# Fitting a nanobody around a phenylalanine on a Vibrio IIB subunit

A phenylalanine juts from the start of a helix on the Vibrio PTS sugar transporter subunit IIB, just past a pair of glycines. Our starting nanobody surrounds its ring with side chains from the framework and all three CDR loops.

Target: MQHFINYDLTDEIAGRSVVAVMCSGGFTSSMMAQRMQKHVDKLGLPIYVMYASIQALETEDFMSHYGRKIRVVFVSPQVQHYFEYAKKAVADYPMELLKIEFRDFGTMNYEKLVDQAQQVMASQSVELEMVCKSP

Starting nanobody: EVQLVESGGGLVQPGGSLRLSCAASGFISSRSTRAWFRQAPGKEREFVAESFADGSTFYGASVVGRFTMSRDDSKNTVYLQMNSLRAEDTAVYYCAAMRMNGFFAEIRYWGQGTLVTVSS

Here is the predicted structure of the unmutated complex.
């Protein structure tokens, strides 16, 4: 898969909401993202599941292309020591960062992560409506 | 060129033990993520174990408590100690390595596989 060569994933994303699984490189994290993608497709959900390096959140190139498209970021256990720093770095962006629980990562519980993503995105829509309609 | 070569497969009785080895050759970081997968006939490739450079290890639910993955970075080799083997563990076992190249890129390397057969 050649996603890394083309920062413009517009055709792959095809207007869907973006949910990311981020790590420092791992088969379990990559498989999690792939299984999440298959699951959302099976459910007919308009979600693209991105697999990327957590270090991408520190770079202008990535953030200028994707920083406002990503709704949820799942942070794999092996990079969770970076979590608080990453939250500060993306504070002005709409994405919400969530830690993947150790057990969910080890058991490849992709269905739970999809459920969590849906809950967060639903809350984001409600919060935006409240802000826009509140005096 | 990176090559991964598995060894140690064979025939073993249920309840027995077997140790798989995977030696890497070519240019590969000793700090790369290493993993074991398996594929039984007619089934999809199944995650078995993963060892990250920081020493953390994760296991598939079907093998946790019975299998132990380890690495010897001085030999660029990873091992899978398989205890309490069951007929369901019969599969071709593959070792793998991965590193990120850029933000999205996964560079994956796979071995040729080694067959493990568990039968009486």
């Amino acid at each position: 898969m050649q996603h890394f060569i083309n920062y413009d994933l517009t055709d792959e994303i095809a207007g869907r909401s973006v949910v990311a699984v981020m790590c420092s490189g791992g088969f379990t994290s990559s498989m999690m993202a792939q299984r999440m993608q298959k699951h959302v497709d099976k459910l007919g959900l308009p979600i693209y599941v991105m697999y990327a390096s957590i270090q991408a959140l520190e770079t202008e190139d990535f953030m200028s292309h994707y920083g406002r498209k990503i709704r949820v970021v799942f942070v794999s256990p092996q990079v969770q020591h970076y979590f608080e720093y990453a939250k500060k770095a993306v504070a002005d962006y709409p994405m919400e960062l969530l830690k993947i629980e150790f057990r969910d990562f080890g058991t490849m519980n992709y269905e739970k992560l999809v459920d969590q993503a849906q809950q967060v995105m639903a809350s984001q829509s409600v919060e935006l409506e409240m802000v826009c309609k509140s005096p | 060129e990176v090559q991964l070569v598995e060894s140690g497969g064979g025939l073993v009785q249920p309840g027995g033990s077997l140790r798989l080895s995977c030696a890497a050759s070519g240019f590969i970081s000793s700090r790369s993520t290493r993993a074991w997968f398996r594929q039984a006939p007619g089934k999809e490739r199944e995650f078995v174990a993963e060892s990250f450079a920081d020493g953390s290890t994760f296991y598939g639910a079907s093998v946790v408590g019975r299998f132990t993955m380890s690495r010897d970075d001085s030999k660029n080799t990873v091992y899978l100690q398989m205890n309490s083997l069951r007929a369901e563990d019969t599969a071709v076992y593959y070792c793998a390595a991965m590193r990120m190249n850029g933000f999205f890129a996964e560079i994956r390397y796979w071995g040729q596989g080694t067959l493990v057969t568990v039968s009486s």

All structures and binding outcomes here are computed predictions, not measurements. Numbering runs sequentially along each chain, with no antibody scheme. Edits are always to the binder, and each design is compared with the baseline, the best design so far.

## 1. F52->M/F103->W

In CDR2, F52 rests on target G26 and Q78. In CDR3, F103 touches target Y7, A56, T59 and F62 and forms a backbone hydrogen bond with target S53. The predicted effect on binding is about neutral, so the baseline stays. M52 meets target Q78 and F105, while W103 keeps the backbone bond and still covers target A56 and F62. Both positions seem to accept another large hydrophobic residue.

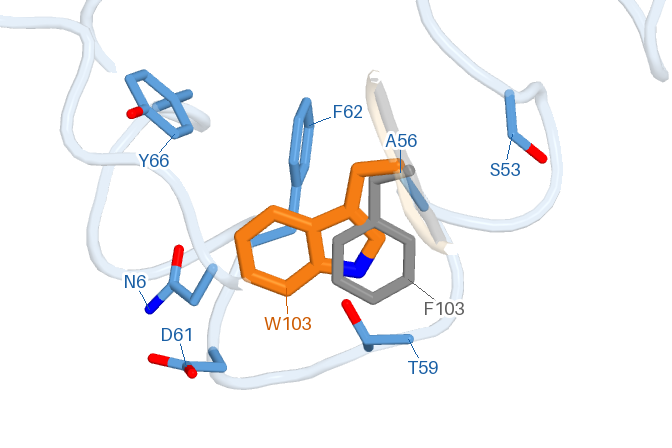
F103->W, with the old side chain gray, the new one orange, and target residues including S53, A56 and F62 blue. These views use one predicted model apiece and draw its polar contacts as dashes; the description keeps to bonds found in a majority of the models.

## 2. F52->G/M100->Y

F52 loses the ring that meets target Q78, and CDR3's M100, lying against target G25, Y51 and S53, gains a ring. Owing to these edits, the predicted complex weakens sharply. No reliable pose emerges; a cavity at 52 or crowding at 100 could be responsible.

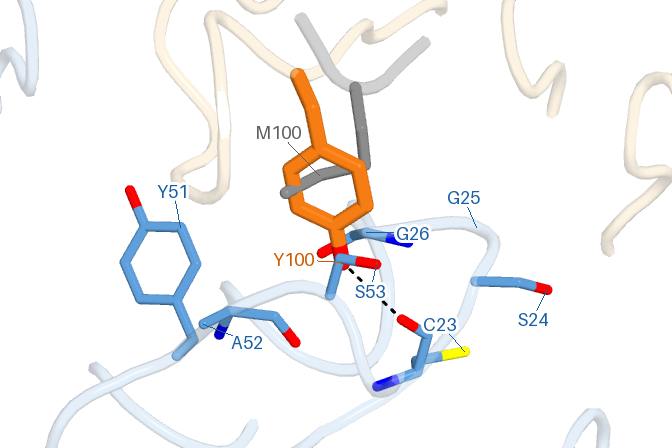
M100->Y near target G25, Y51 and S53.

## 3. M98->D/F104->V

In CDR3, M98 lies along target G25, G26 and F27, while F104 fills a hydrophobic patch formed by target Y7, L9, M50, A52, F62 and Y66. What these edits do, basically, is slash predicted binding. The binder cannot be placed with confidence. Burying a charge and shrinking a hydrophobic anchor are both plausible costs.

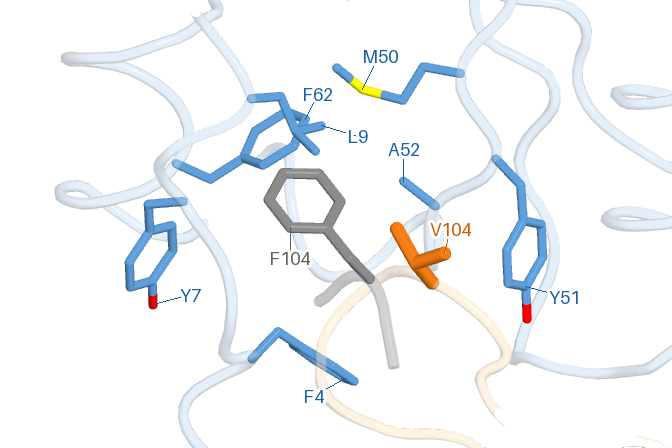
F104->V among target Y7, L9, M50 and F62.

## 4. A35->V/R108->K

A35 in CDR1 and R108 in CDR3 both touch target F27, and R108 also hydrogen-bonds to target S30. In terms of predicted binding, this pair makes the binder far inferior to the baseline. The pose is uncertain, but valine may crowd the target's ring, and lysine lacks arginine's flat, hydrogen-bonding tip.

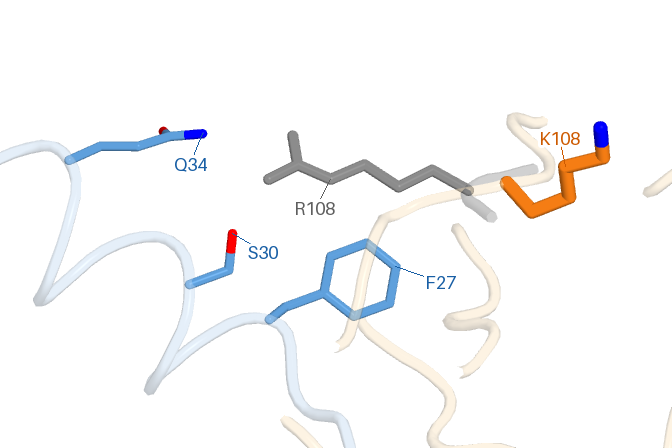
R108->K, laid onto the baseline pose, beside target F27, S30 and Q34.

## 5. A96->S/E106->R

Within CDR3, A96 touches target F27 and E106 leans on target Y51. Predicted binding after these edits deteriorates greatly, leaving no dependable pose. Serine may put an unsatisfied hydroxyl against the target's phenylalanine, or the bulkier, oppositely charged arginine may disturb the loop.

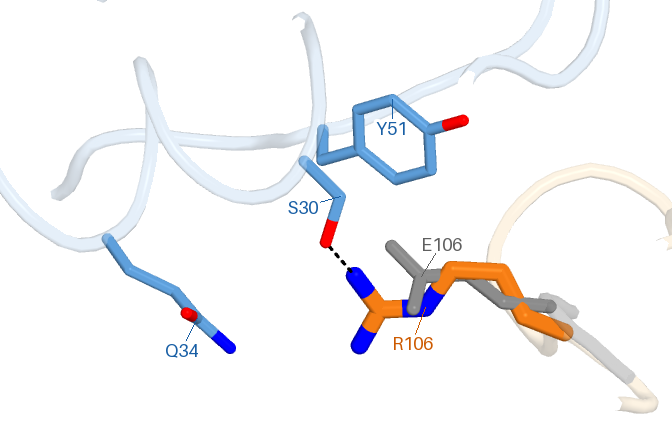
E106->R near target S30, Q34 and Y51.

## 6. F52->I/R108->N

This design replaces F52, which sits on target G26 and Q78, and R108, which spans target F27 and S30. As for binding, it is predicted to hold the target more loosely. I52 only grazes target S24 and Q78, and N108 keeps target F27 but loses the hydrogen bond. Binder F58 also leaves target F102 and F105. Both replacements may simply lack the reach.

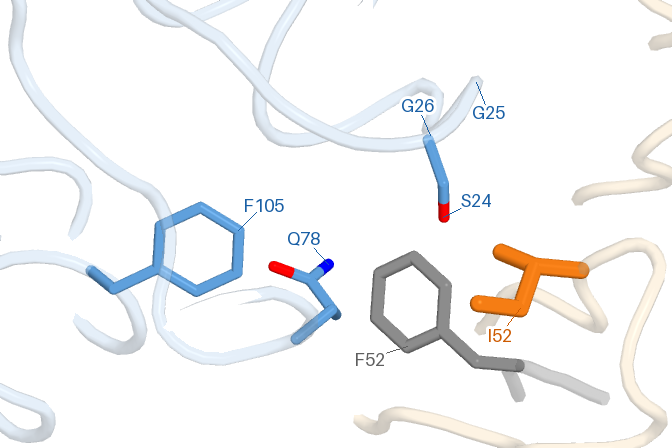
F52->I near target S24, G26 and Q78.

## 7. S32->D/T33->S

In CDR1, S32 has no steady partner, while T33 touches target F27 and hydrogen-bonds to the backbone of target G25. The predicted effect is favorable, and this design becomes the baseline.

D32 makes no lasting contact either, and S33 merely brushes target G25 through F27. The gains appear elsewhere: binder D54, F58 and M100 reach target Q78, G106 and A52, respectively. Dropping threonine's methyl may let the loops settle, though the two edits are not separated here.

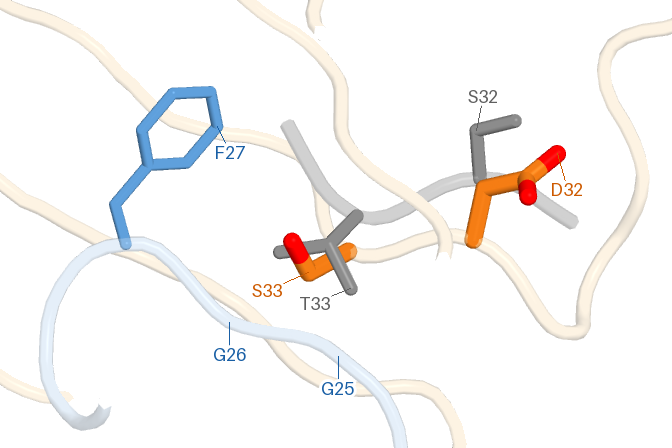
S32->D/T33->S beside target G25, G26 and F27.

## 8. F52->H/N101->Q

F52 now contacts target G26, Q78 and F105, while CDR3's N101 skims target H3, F4 and I5. Owing to these edits, the modelled complex weakens. H52 gains a hydrogen bond to target Q78 but loses its other partners, and Q101 finds no steady contact. The polar bond may not repay the lost packing.

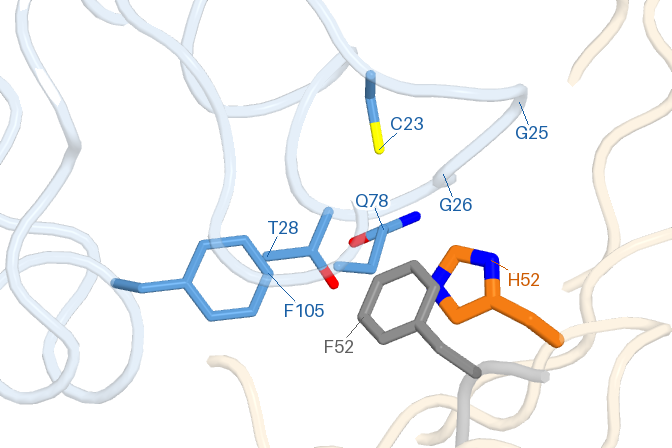
F52->H near target G26, Q78 and F105.

## 9. S33->T/F52->Y

S33, lightly touching target G25 through F27, regains its methyl, and F52, against target G26, Q78 and F105, gains a hydroxyl. What this does, basically, is reduce predicted binding. T33 bonds to the target G25 backbone again and Y52 bonds to target Q78, but binder D54 and M100 lose the contacts gained in design 7. Close fit seems to matter more here than added hydrogen bonds.

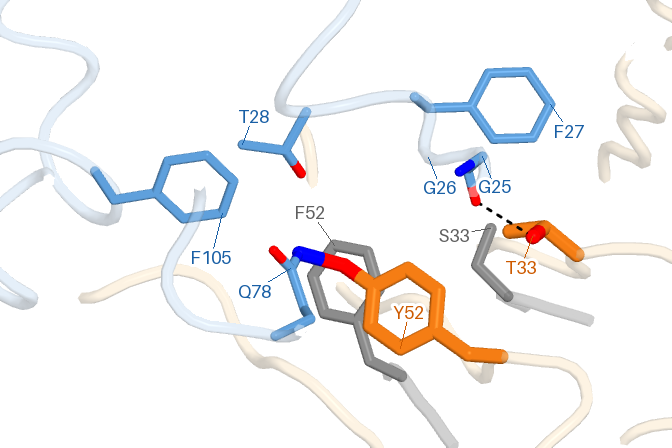
S33->T/F52->Y near target G25, F27 and Q78.

## 10. E50->P/F58->M

In CDR2, E50 hydrogen-bonds to the backbone of target F27 and T28 and to the latter's hydroxyl. Binder F58 covers target P77, F102, F105 and G106. In terms of predicted binding, this design falls far below the baseline, with no trustworthy pose. A carboxylate suits the free backbone NH groups at the start of a helix, and proline probably cannot fill that role. Losing the ring at 58 may add to the cost.

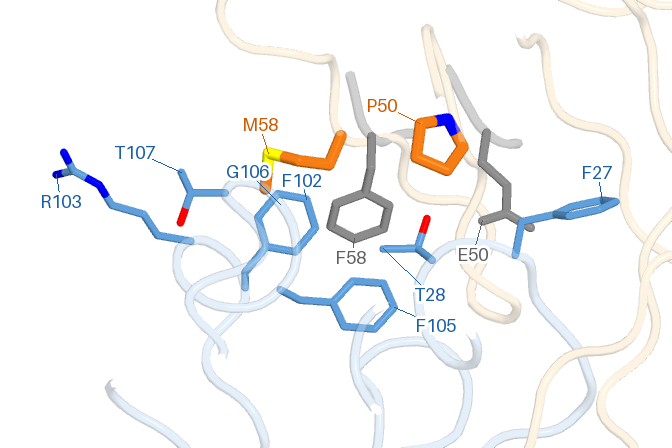
E50->P/F58->M, laid onto the baseline pose, near target F27, T28, F102 and F105.

## 11. E50->Y/R108->K

These edits replace the glutamate bonded to target F27 and T28 and the arginine bonded to target S30. Computed binding deteriorates steeply, and no clear bound arrangement results. Tyrosine is probably a poor cap for the helix, but R108->K also features in design 4's large drop, so either edit could be responsible.

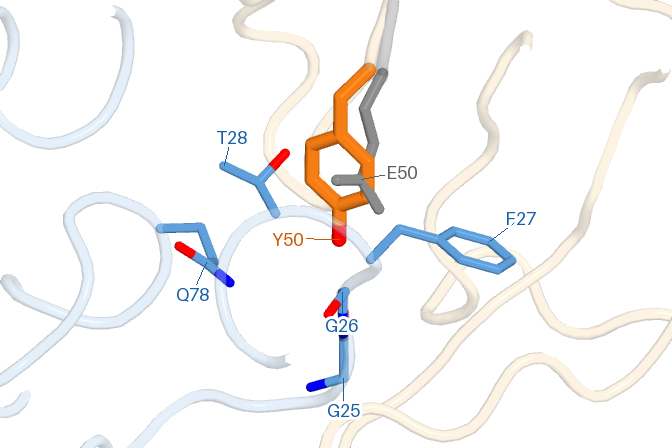
E50->Y, laid onto the baseline pose, beside target G26, F27 and T28.

## 12. S33->T/F104->V

S33, next to target G25, becomes threonine again, while F104 shrinks within the hydrophobic patch around target F62. As for binding, this design is expected to grip more loosely. T33 recovers its bond to target G25. V104 keeps target Y7, L9 and F62 but misses M50, A52 and Y66. An underfilled patch and the returning methyl may both contribute.

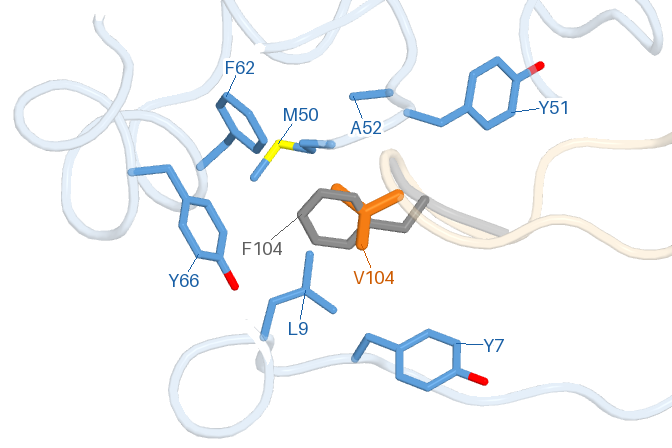
F104->V among target Y7, L9, F62 and Y66.

## 13. F58->H/F103->R

F58 lies on the surface around target P77 and F105, and F103 on target A56, T59 and F62. The predicted effect is strongly unfavorable. H58 retains only target F105, and R103 only the backbone bond to target S53. These largely nonpolar surfaces probably offer little to polar side chains.

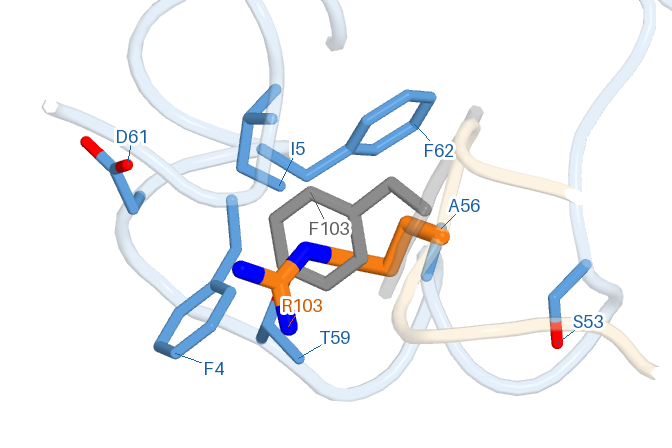
F103->R near target S53, A56, T59 and F62.

## 14. G102->L/F104->V

CDR3's G102 just brushes target H3, F4 and S53, while F104 occupies the patch around target F62. Owing to these edits, the modelled complex weakens greatly. L102 reaches target F4, but V104 leaves the patch and only grazes target Y51. Since valine stays there in design 12, losing glycine's flexibility may be reshaping the loop.

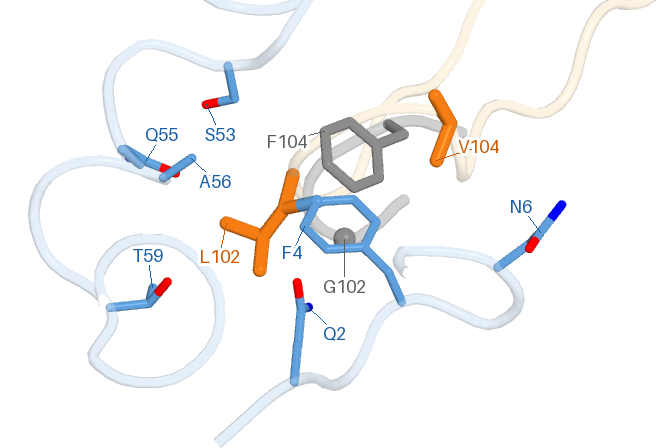
G102->L/F104->V near target F4, N6 and S53.

## 15. F104->I/E106->G

F104 again gives up its ring in the patch around target F62, and E106 loses the side chain that now hydrogen-bonds to target S30 and Y51. What this does, basically, is boost predicted binding, so both edits join the baseline.

I104 touches target Y7, A52 and F62, and G106 has no steady partner. The pose shifts: binder S33 bonds to the backbone of target F27, and framework F37 reaches target T28 and M108. Glycine may free CDR3 to let the binder reseat, but neither edit is tested alone.

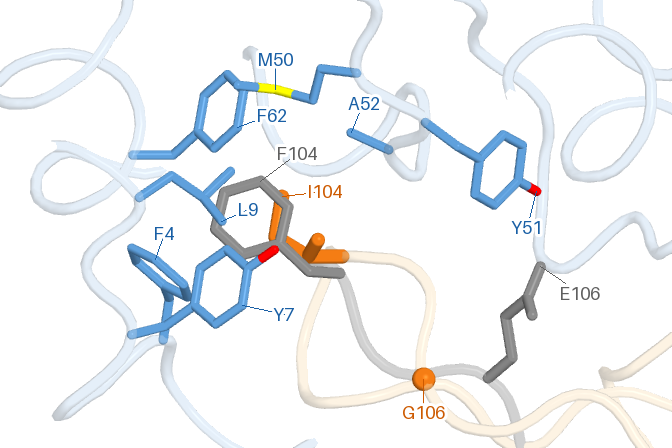
F104->I/E106->G near target Y7, Y51, A52 and F62.

## 16. D32->S/F103->V

D32 has no lasting contact, while F103 now touches target F4, S53, Q55, A56 and T59. In terms of predicted binding, these edits make the binder superior to the baseline, and both are kept. S32 grazes target G25. V103 preserves the backbone bond to target S53 and rests on target A56 and F62. Valine's preference for an extended backbone might help, but the contacts alone do not explain the gain.

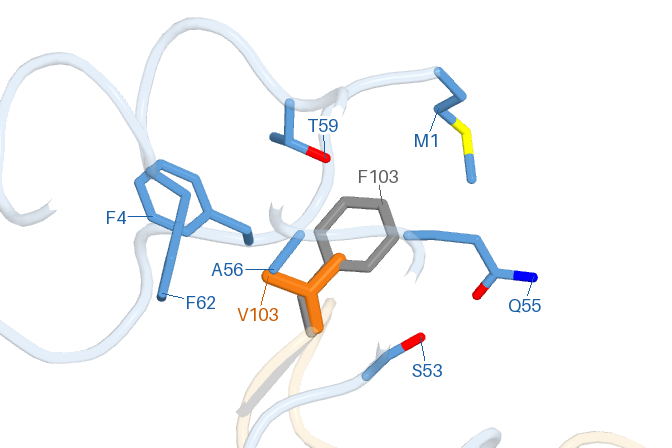
F103->V near target S53, A56 and F62.

## What this target wants

Design 16 is the best overall, with far better predicted binding than the start and a confidently modelled interface. Position 32 is back to serine, so its net edits are T33->S/F103->V/F104->I/E106->G.

Final nanobody: EVQLVESGGGLVQPGGSLRLSCAASGFISSRSSRAWFRQAPGKEREFVAESFADGSTFYGASVVGRFTMSRDDSKNTVYLQMNSLRAEDTAVYYCAAMRMNGVIAGIRYWGQGTLVTVSS

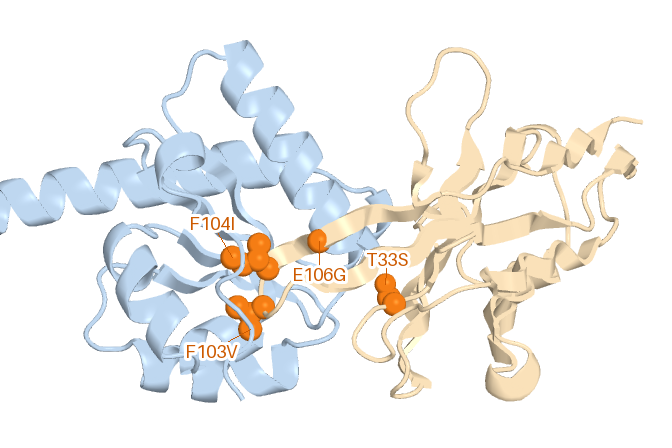
The final complex, with the target pale blue, the binder pale orange and the side chains that differ from the start as orange spheres.

The predictions favor a snug pocket around target F27, lined by binder A35, F37, A96, M98, R108 and W110. Binder E50 caps the target helix, and R108 bonds to target S30. Every design that edits one of these residues loses predicted binding, although paired edits leave individual blame uncertain.

Around that core, they favor serine over threonine at binder position 33, a large nonpolar side chain at 52 (phenylalanine, or perhaps methionine) and phenylalanine at 58. In CDR3 they favor a hydrophobic residue at 103 with its backbone paired to target S53, and isoleucine at 104 together with glycine at 106.

The choices to avoid, on these predictions, are extra bulk or polarity in the pocket, small or polar residues at 52, arginine at 103 or 106, and valine at 104.